Scientist: What surface does this minibinder cover on its target, a cytochrome C from Gammaproteobacteria?

The target sequence is: MRKYQRFGIIALTCFIASCTSLHATDQDIEREQHAQVKQHSKGLNLDASLRQLLREEMQAIQTGMMSLIPAIASGDWDKVASIGKQMQGSYIMKQKLTAEQRHALHGSLPAEFIKRDQAFHQDAGMLAHAAEMGHPDIVNFYLYKLTTACVECHTEFAAQRFPNLVLKQESAHHH

The starting binder, 78 residues long, is: GVADRRGRPPTPEEKRELKPLMPRFLQHALDMRVQKLEDDAESGESDDTPEERARKARAAARQLDRDQEEFEEWVDAQ

The predicted pose of the binder on its target:
Amino acid sequence: MRKYQRFGIIALTCFIASCTSLHATDQDIEREQHAQVKQHSKGLNLDASLRQLLREEMQAIQTGMMSLIPAIASGDWDKVASIGKQMQGSYIMKQKLTAEQRHALHGSLPAEFIKRDQAFHQDAGMLAHAAEMGHPDIVNFYLYKLTTACVECHTEFAAQRFPNLVLKQESAHHH
Amino acid sequence: GVADRRGRPPTPEEKRELKPLMPRFLQHALDMRVQKLEDDAESGESDDTPEERARKARAAARQLDRDQEEFEEWVDAQ
């Protein structure tokens, strides 16, 4: 990510050389970032009702993930287990789907999306089991798997929403 | 008790204590999944045939084997 520092300095150099060359460099960087996002933007082609259910699922997962940190940090293993079970069972798309919506979902979601979603909910259950059995380092391992799953799924299917996941580190300053 | 690491990486001794916990944890988790498959079949909450239950149990075992391998790599990377 190129910083917006010292455009005035670059403009002074461009006055000696060419301001067009400086603006072309910025346009090239932005064009490259858009191409990287588009390359990873598989998108989900869902109708409005299924898209709303997906948003609700993502919000429930976000609430669960945000609640895990203080529960783990305070050693409240009963709460950690409860949150893990809620995330395992907060599969809103599965719980709220009619038979017709289930068929439409199968035709609308890539198989890889379904595999990642199932793995996430299974790992949330394993985090709950680790908390119930009193294994805090194993809880941390499954927390690592859960956050990694967020990143990997969003990189593949939500790059337009989270473009920094697909941009190179030097250009990640865009947001 | 567990040593306070204050976010630092585990020492070699802490890694030695941690790694043996995982296979015991995973075996217990597998036993719980197998028991649930059997309980659901007995209660009628599942229509799985015995062959379908066996396939699900083997798939769970394979997933937990991958978790074991990943866990050991994760511990070593700490």
């Amino acid at each position: 990510m190129r910083k917006y520092q010292r455009f005035g300095i670059i403009a002074l150099t461009c006055f000696i050389a060419s301001c067009t060359s400086l603006h072309a460099t910025d346009q090239d960087i932005e064009r490259e970032q858009h191409a990287q996002v588009k390359q990873h933007s598989k998108g989900l082609n869902l109708d409005a009702s299924l898209r709303q259910l997906l948003r609700e699922e993502m919000q429930a997962i976000q609430t669960g993930m945000m609640s895990l940190i203080p529960a783990i940090a305070s050693g409240d293993w009963d709460k950690v287990a409860s949150i893990g079970k809620q995330m395992q069972g907060s599969y809103i798309m599965k719980q709220k789907l009619t038979a017709e919506q289930r068929h439409a979902l199968h035709g609308s979601l890539p198989a890889e999306f379904i595999k990642r979603d199932q793995a996430f909910h299974q790992d949330a259950g394993m985090l709950a089991h680790a908390a119930e059995m009193g294994h805090p380092d194993i809880v941390n391992f499954y927390l690592y798997k859960l956050t990694t799953a967020c990143v990997e799924c969003h990189t593949e299917f939500a790059a337009q929403r989270f473009p920094n996941l697909v941009l190179k580190q030097e250009s990640a300053h865009h947001h | 008790g567990v040593a306070d690491r204050r976010g630092r990486p585990p020492t070699p001794e802490e890694k030695r204590e941690l790694k043996p916990l995982m296979p015991r944890f995973l075996q217990h988790a597998l036993d719980m999944r197998v028991q649930k498959l059997e309980d659901d079949a007995e209660s009628g909450e599942s229509d799985d045939t015995p062959e379908e239950r066996a396939r699900k149990a083997r798939a769970a075992a394979r997933q937990l084997d991958r978790d074991q391998e990943e866990f050991e790599e994760w511990v070593d990377a700490q």

Colleague: It covers a mostly helical patch. The target's M126, A130, M133, I138, F141 and Y142 offer a largely nonpolar surface, accompanied by H129 and H135 and the charged D123, D137 and K145. The binder lays two helices across it. All structures and effects on binding discussed here come from computation, with nothing measured experimentally. Each candidate is made from the best design so far, the incumbent, and compared with it.

Scientist: How does L21Q+H28M, in the binder's first helix, fare?

Colleague: The pair is predicted to be neutral. L21 only grazes the target's H135 and I138, whereas glutamine forms a hydrogen bond to H135. Methionine at 28 rests against the target's M133, as histidine does. The new bond brings no net gain in this combination, and the starting design remains the incumbent.

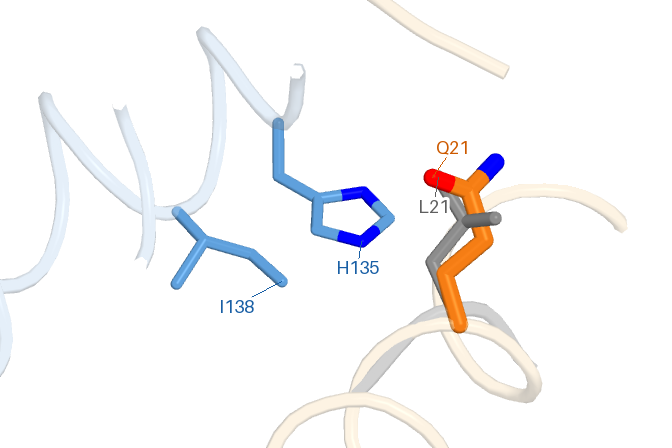
L21Q is shown with the old side chain in gray, the new one in orange, and the target's H135 and I138 in blue. These views use one predicted model apiece and draw its polar contacts as dashes; only those that persist from model to model count as bonds in the text.

Scientist: What about L18V, in the same helix?

Colleague: It ranks about the same and is not kept. The shorter valine still reaches the target's D137, as leucine does. The salt bridge from the binder's R5 to D137 disappears, which suggests that this ion pair is not essential.

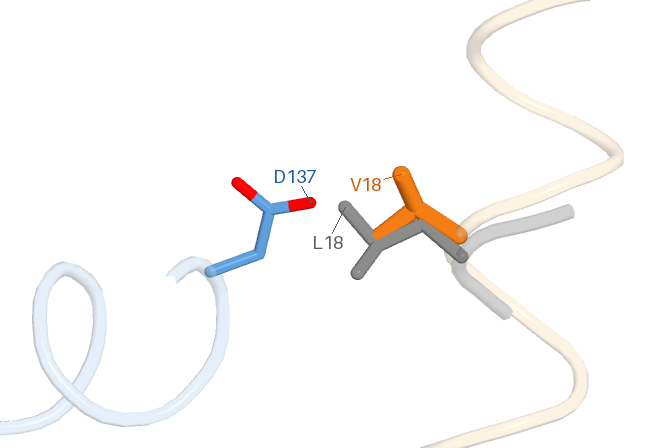
L18V is shown beside the target's D137.

Scientist: And F25M, further along that helix?

Colleague: This candidate is expected to be a weaker binder. F25 nestles among the target's M126, H129, A130, M133, H135, I138 and Y142. Methionine keeps much of that company but loses M126 and Y142. Although hydrophobic, a slender, flexible chain probably cannot span the site as a flat ring does.

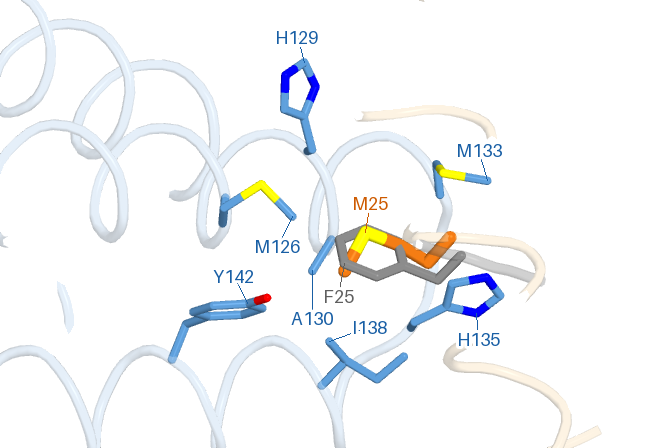
F25M appears among target residues including M126, M133, I138 and Y142.

Scientist: What happens with F25W+R33K, both in the first helix?

Colleague: It ranks far worse. The binder can no longer be placed reliably on the target, so there are no new contacts to interpret. Tryptophan may be too bulky for the space phenylalanine occupies, while R33 only brushes the target's M126 to begin with. That makes position 25 the likelier cause, but the two effects are not separated.

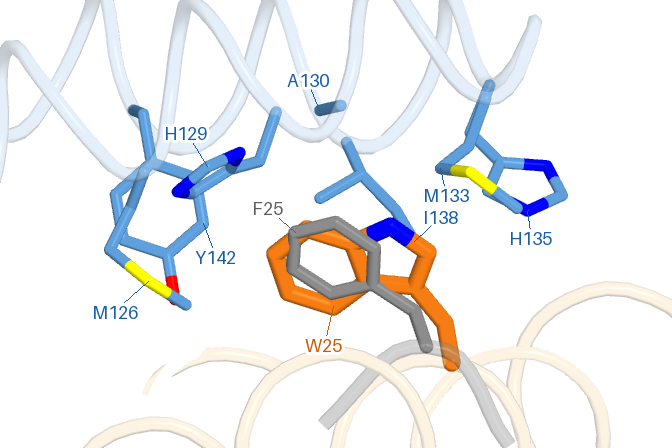
F25W is drawn with target residues including H129, A130, M133 and I138.

Scientist: How about W74Y, in the second helix?

Colleague: Predicted affinity hardly changes. Tryptophan lies against the target's N140, F141 and Y144, and tyrosine retains F141 and Y144. A smaller aromatic side chain seems sufficient here, with the N140 contact adding little. The incumbent keeps W74.

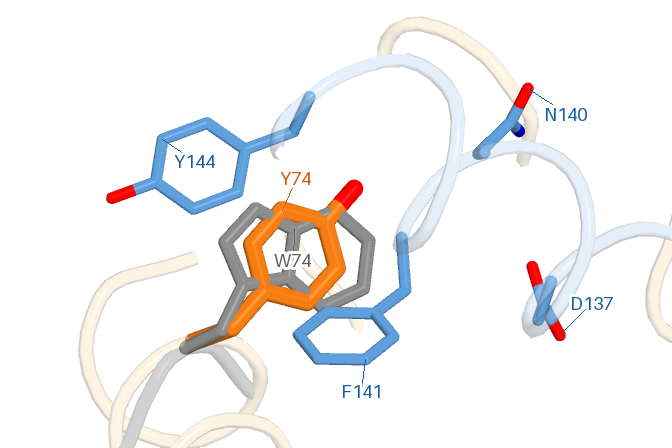
W74Y is shown with the target's D137, N140, F141 and Y144.

Scientist: What does R33I+D67W do, with a substitution in each helix?

Colleague: It is expected to reduce affinity sharply, and no dependable bound arrangement emerges. In the incumbent, D67 touches and hydrogen-bonds to the target's Y142 and forms a salt bridge with its K145. Tryptophan removes the charge and adds considerable bulk, which could disrupt that arrangement. Isoleucine at 33 may also contribute, despite the original arginine's marginal contact.

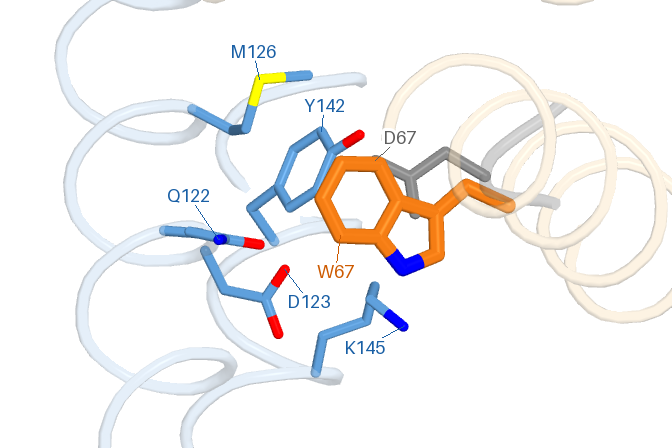
D67W appears with the target's Q122, D123, M126, Y142 and K145.

Scientist: What is the prediction for F25A?

Colleague: The candidate is predicted to bind more weakly. Alanine's methyl group only skims the target's M133, H135 and I138, leaving most of the ring's contacts unmade. The binder shifts, and its A29 now meets the target's H129, apparently without making up the loss. F25 stays.

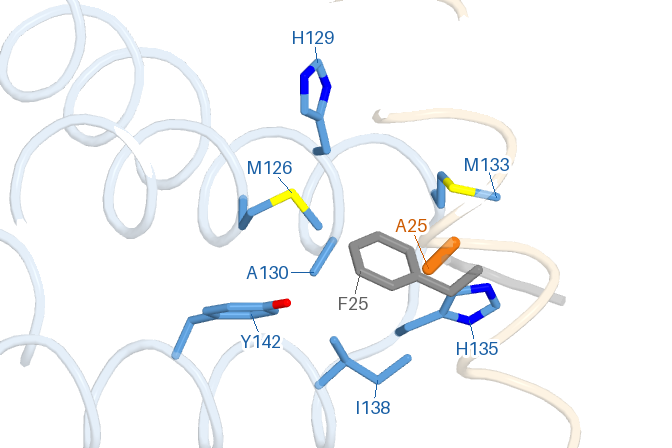
F25A is shown among target residues including H129, M133, H135 and I138.

Scientist: And L64Y, in the second helix?

Colleague: That substitution is predicted to be beneficial, and the candidate becomes the incumbent. Both leucine and tyrosine sit against the target's M126, so the contact partners alone do not explain the gain. Aromatic rings often interact favorably with methionine's polarizable sulfur, which is one possible reason.

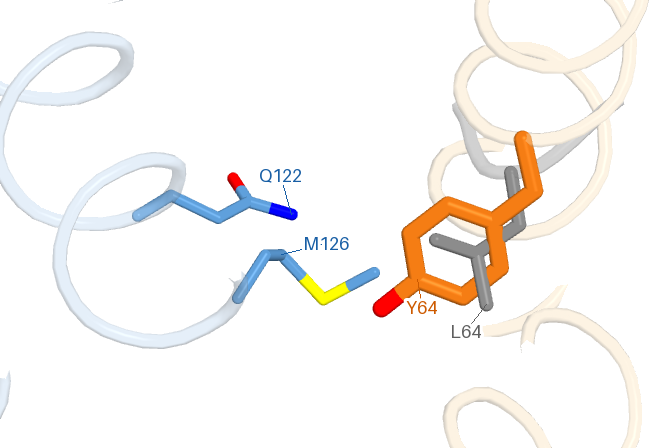
L64Y is drawn beside the target's Q122 and M126.

Scientist: With Y64 carried forward, how does F71V in the same helix do?

Colleague: It is expected to be a much weaker binder. F71 presses against the target's I138 and F141, and with valine there is no trustworthy placement of the binder. A short, branched side chain probably cannot fill the space between the helix and that hydrophobic surface.

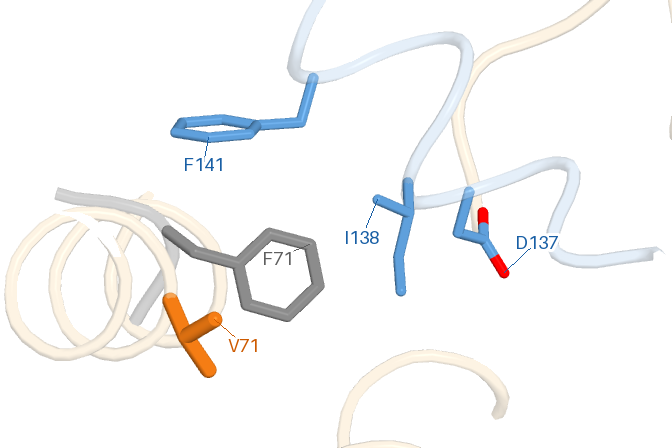
F71V is overlaid on the earlier design's pose, with the target's D137, I138 and F141.

Scientist: Back in the first helix, what about L21F?

Colleague: It ranks worse, so leucine stays. In the incumbent, L21 makes glancing contact with the target's I138, and phenylalanine trades this for an equally faint touch on H135. The larger ring finds no substantial packing, though such slight contacts do not explain the decline.

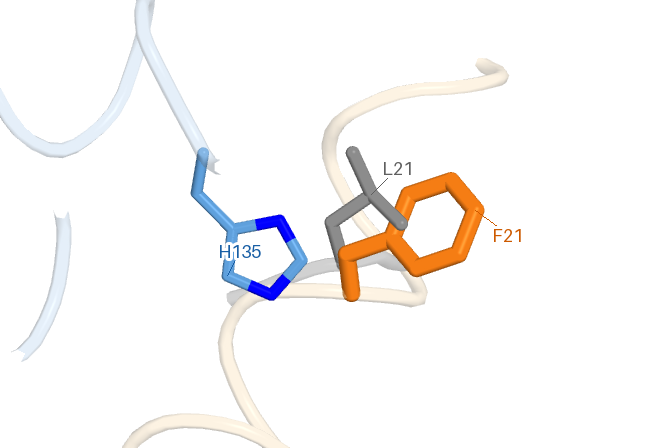
L21F is shown near the target's H135.

Scientist: What comes of D67V?

Colleague: It is predicted to be deleterious. Valine picks up contact with the target's F141 but gives up the hydrogen bond to Y142 and the salt bridge with K145. It also removes a negative charge from beside the target's D123, which might be expected to help. The inference is that aspartate's polar partnerships outweigh both that repulsion and the new nonpolar contact.

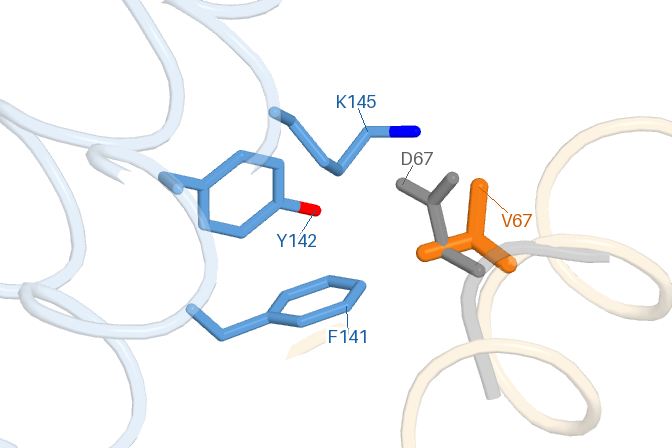
D67V appears with the target's F141, Y142 and K145.

Scientist: How does A29E, in the first helix, compare?

Colleague: It is expected to enhance affinity, and it joins L64Y in the incumbent. Alanine reaches only the target's M126. Glutamate keeps that contact, extends along the target's H129 and hydrogen-bonds to it. The binder's M32 loses its own contact with H129, but a longer side chain with a polar tip at 29 seems worth the exchange.

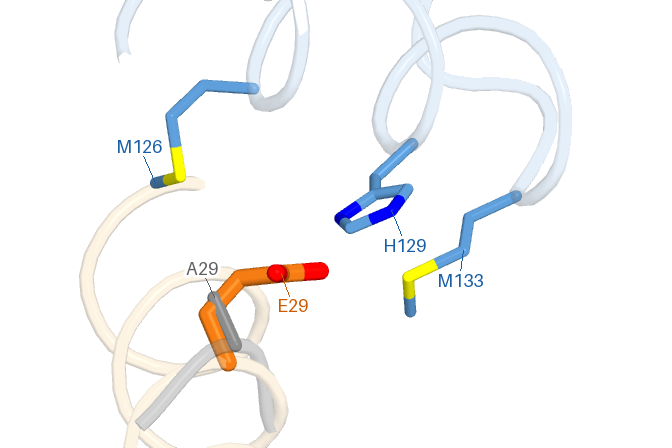
A29E is drawn with the target's M126, H129 and M133.

Scientist: What about R6G+Q35K, in the binder's opening loop and first helix respectively?

Colleague: This candidate is predicted to bind more tightly, and both substitutions are carried forward. Neither position has a persistent contact with the target before or after, so the interface offers no direct explanation. Glycine could change the loop's flexibility, and the pair relocates a positive charge, but neither substitution can be credited individually.

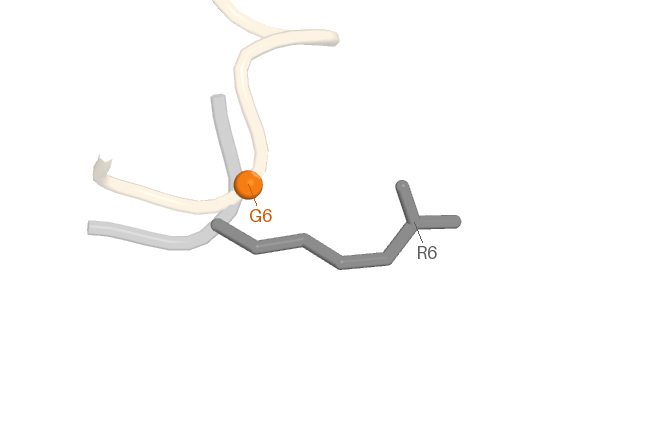
R6G is shown with no target residue near enough to draw.

Scientist: What does E29R do to that incumbent?

Colleague: The ranking is essentially unchanged, so E29 remains. Like glutamate, arginine lies against the target's M126 and H129 and hydrogen-bonds to H129. Histidine can either donate or accept a hydrogen bond, so it can suit both. Since opposite charges fare alike, reach and hydrogen bonding probably matter more here than the sign of the charge.

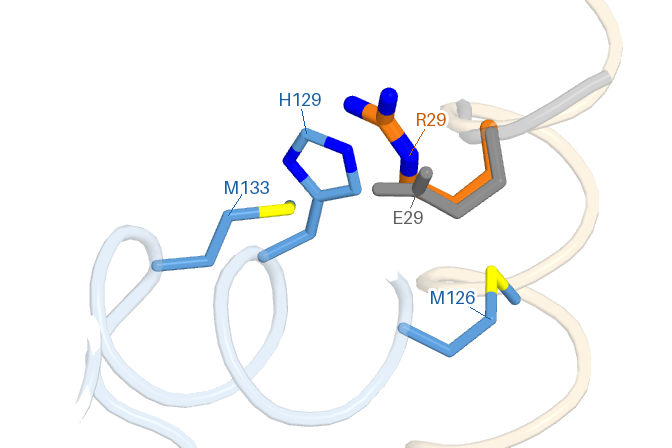
E29R appears beside the target's M126, H129 and M133.

Scientist: And M22I+Y64M, one in each helix?

Colleague: Together they are predicted to be strongly deleterious. M22 stretches across the target's I138, F141 and Y142, whereas the shorter, branched isoleucine reaches only I138. Methionine at 64 still meets the target's M126 but lacks tyrosine's ring. Either change could hurt, and their shares cannot be told apart. Neither is kept.

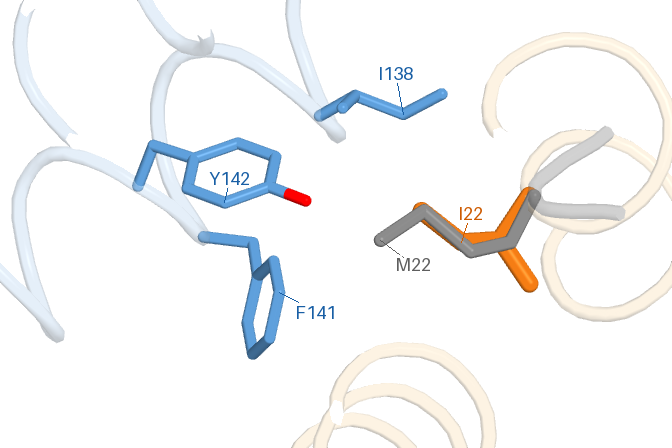
M22I is shown with the target's I138, F141 and Y142.

Scientist: How does E70L, in the second helix, turn out?

Colleague: It is predicted to be neutral, and E70 stays. Glutamate touches the target's F141 and forms a salt bridge with K145. Leucine gives up the ion pair but lies against F141, Y144 and K145, so nonpolar contact plausibly compensates for the lost attraction.

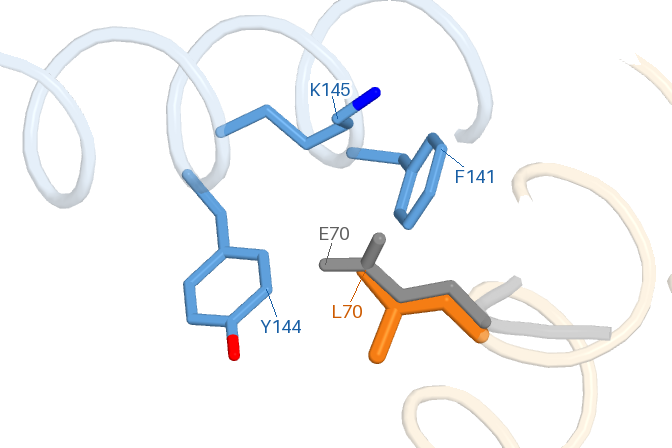
E70L is drawn with the target's F141, Y144 and K145.

Scientist: What happens with F71M?

Colleague: The candidate is predicted to bind far more weakly. Methionine keeps phenylalanine's contact with the target's F141 but loses I138. Elsewhere, the binder's L21 settles against the target's H135 and I138, while its R5 loses the salt bridge to D137. Taken with F71V, this suggests that hydrophobicity alone is insufficient at 71, and that the ring's size and shape matter.

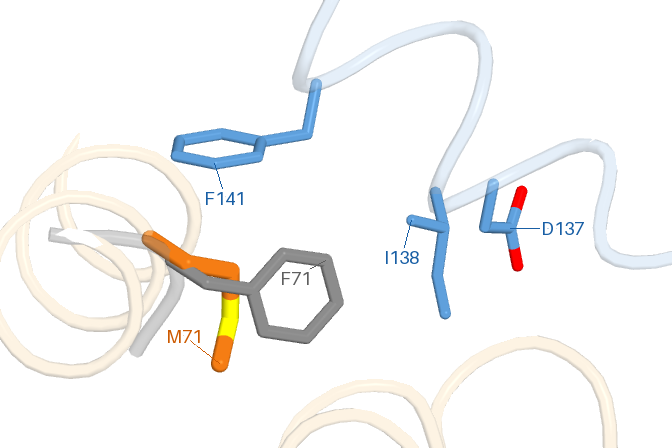
F71M appears with the target's D137, I138 and F141.

Scientist: Which design ranks best overall?

Colleague: The one carrying R6G+A29E+Q35K+L64Y. It ranks far better than the start, and its interface is predicted with confidence.

Its sequence is: GVADRGGRPPTPEEKRELKPLMPRFLQHELDMRVKKLEDDAESGESDDTPEERARKARAAARQYDRDQEEFEEWVDAQ

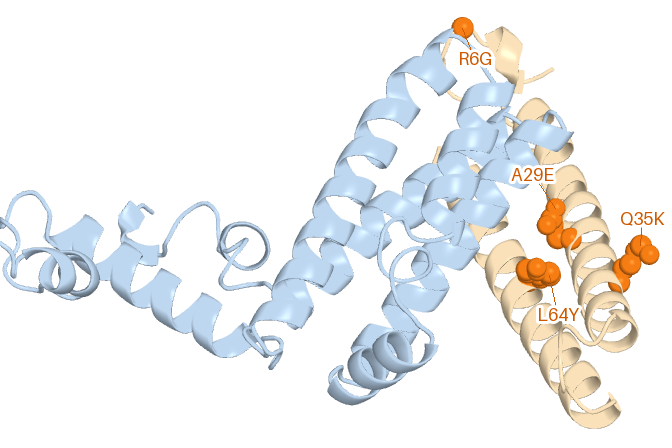
The whole final complex has the target in pale blue and the binder in pale orange, with side chains that differ from the start as orange spheres.

Scientist: So what does this target want from a binder?

Colleague: The predictions favor a closely fitted hydrophobic center. That means phenylalanine at binder position 25, spanning the target's M126, M133, I138 and Y142, and another at 71, against its I138 and F141. Methionine at 22 appears to complete that center, though the evidence comes from a paired substitution.

Around it, they favor tyrosine at 64 against the target's M126, aspartate at 67 for its Y142 and K145, and a long, hydrogen-bonding side chain of either charge at 29 for its H129. G6 and K35 are favored as a pair, for reasons unknown. There is more freedom at binder position 18, which accepts leucine or valine, at 70, which accepts glutamate or leucine, and at 74, which accepts tryptophan or tyrosine.

The predictions argue against replacing either phenylalanine with a smaller or more flexible side chain, exchanging D67 for a hydrophobic residue, or putting phenylalanine at 21. Tryptophan at 25 and isoleucine at 22 also warrant caution, although each appears only alongside another substitution.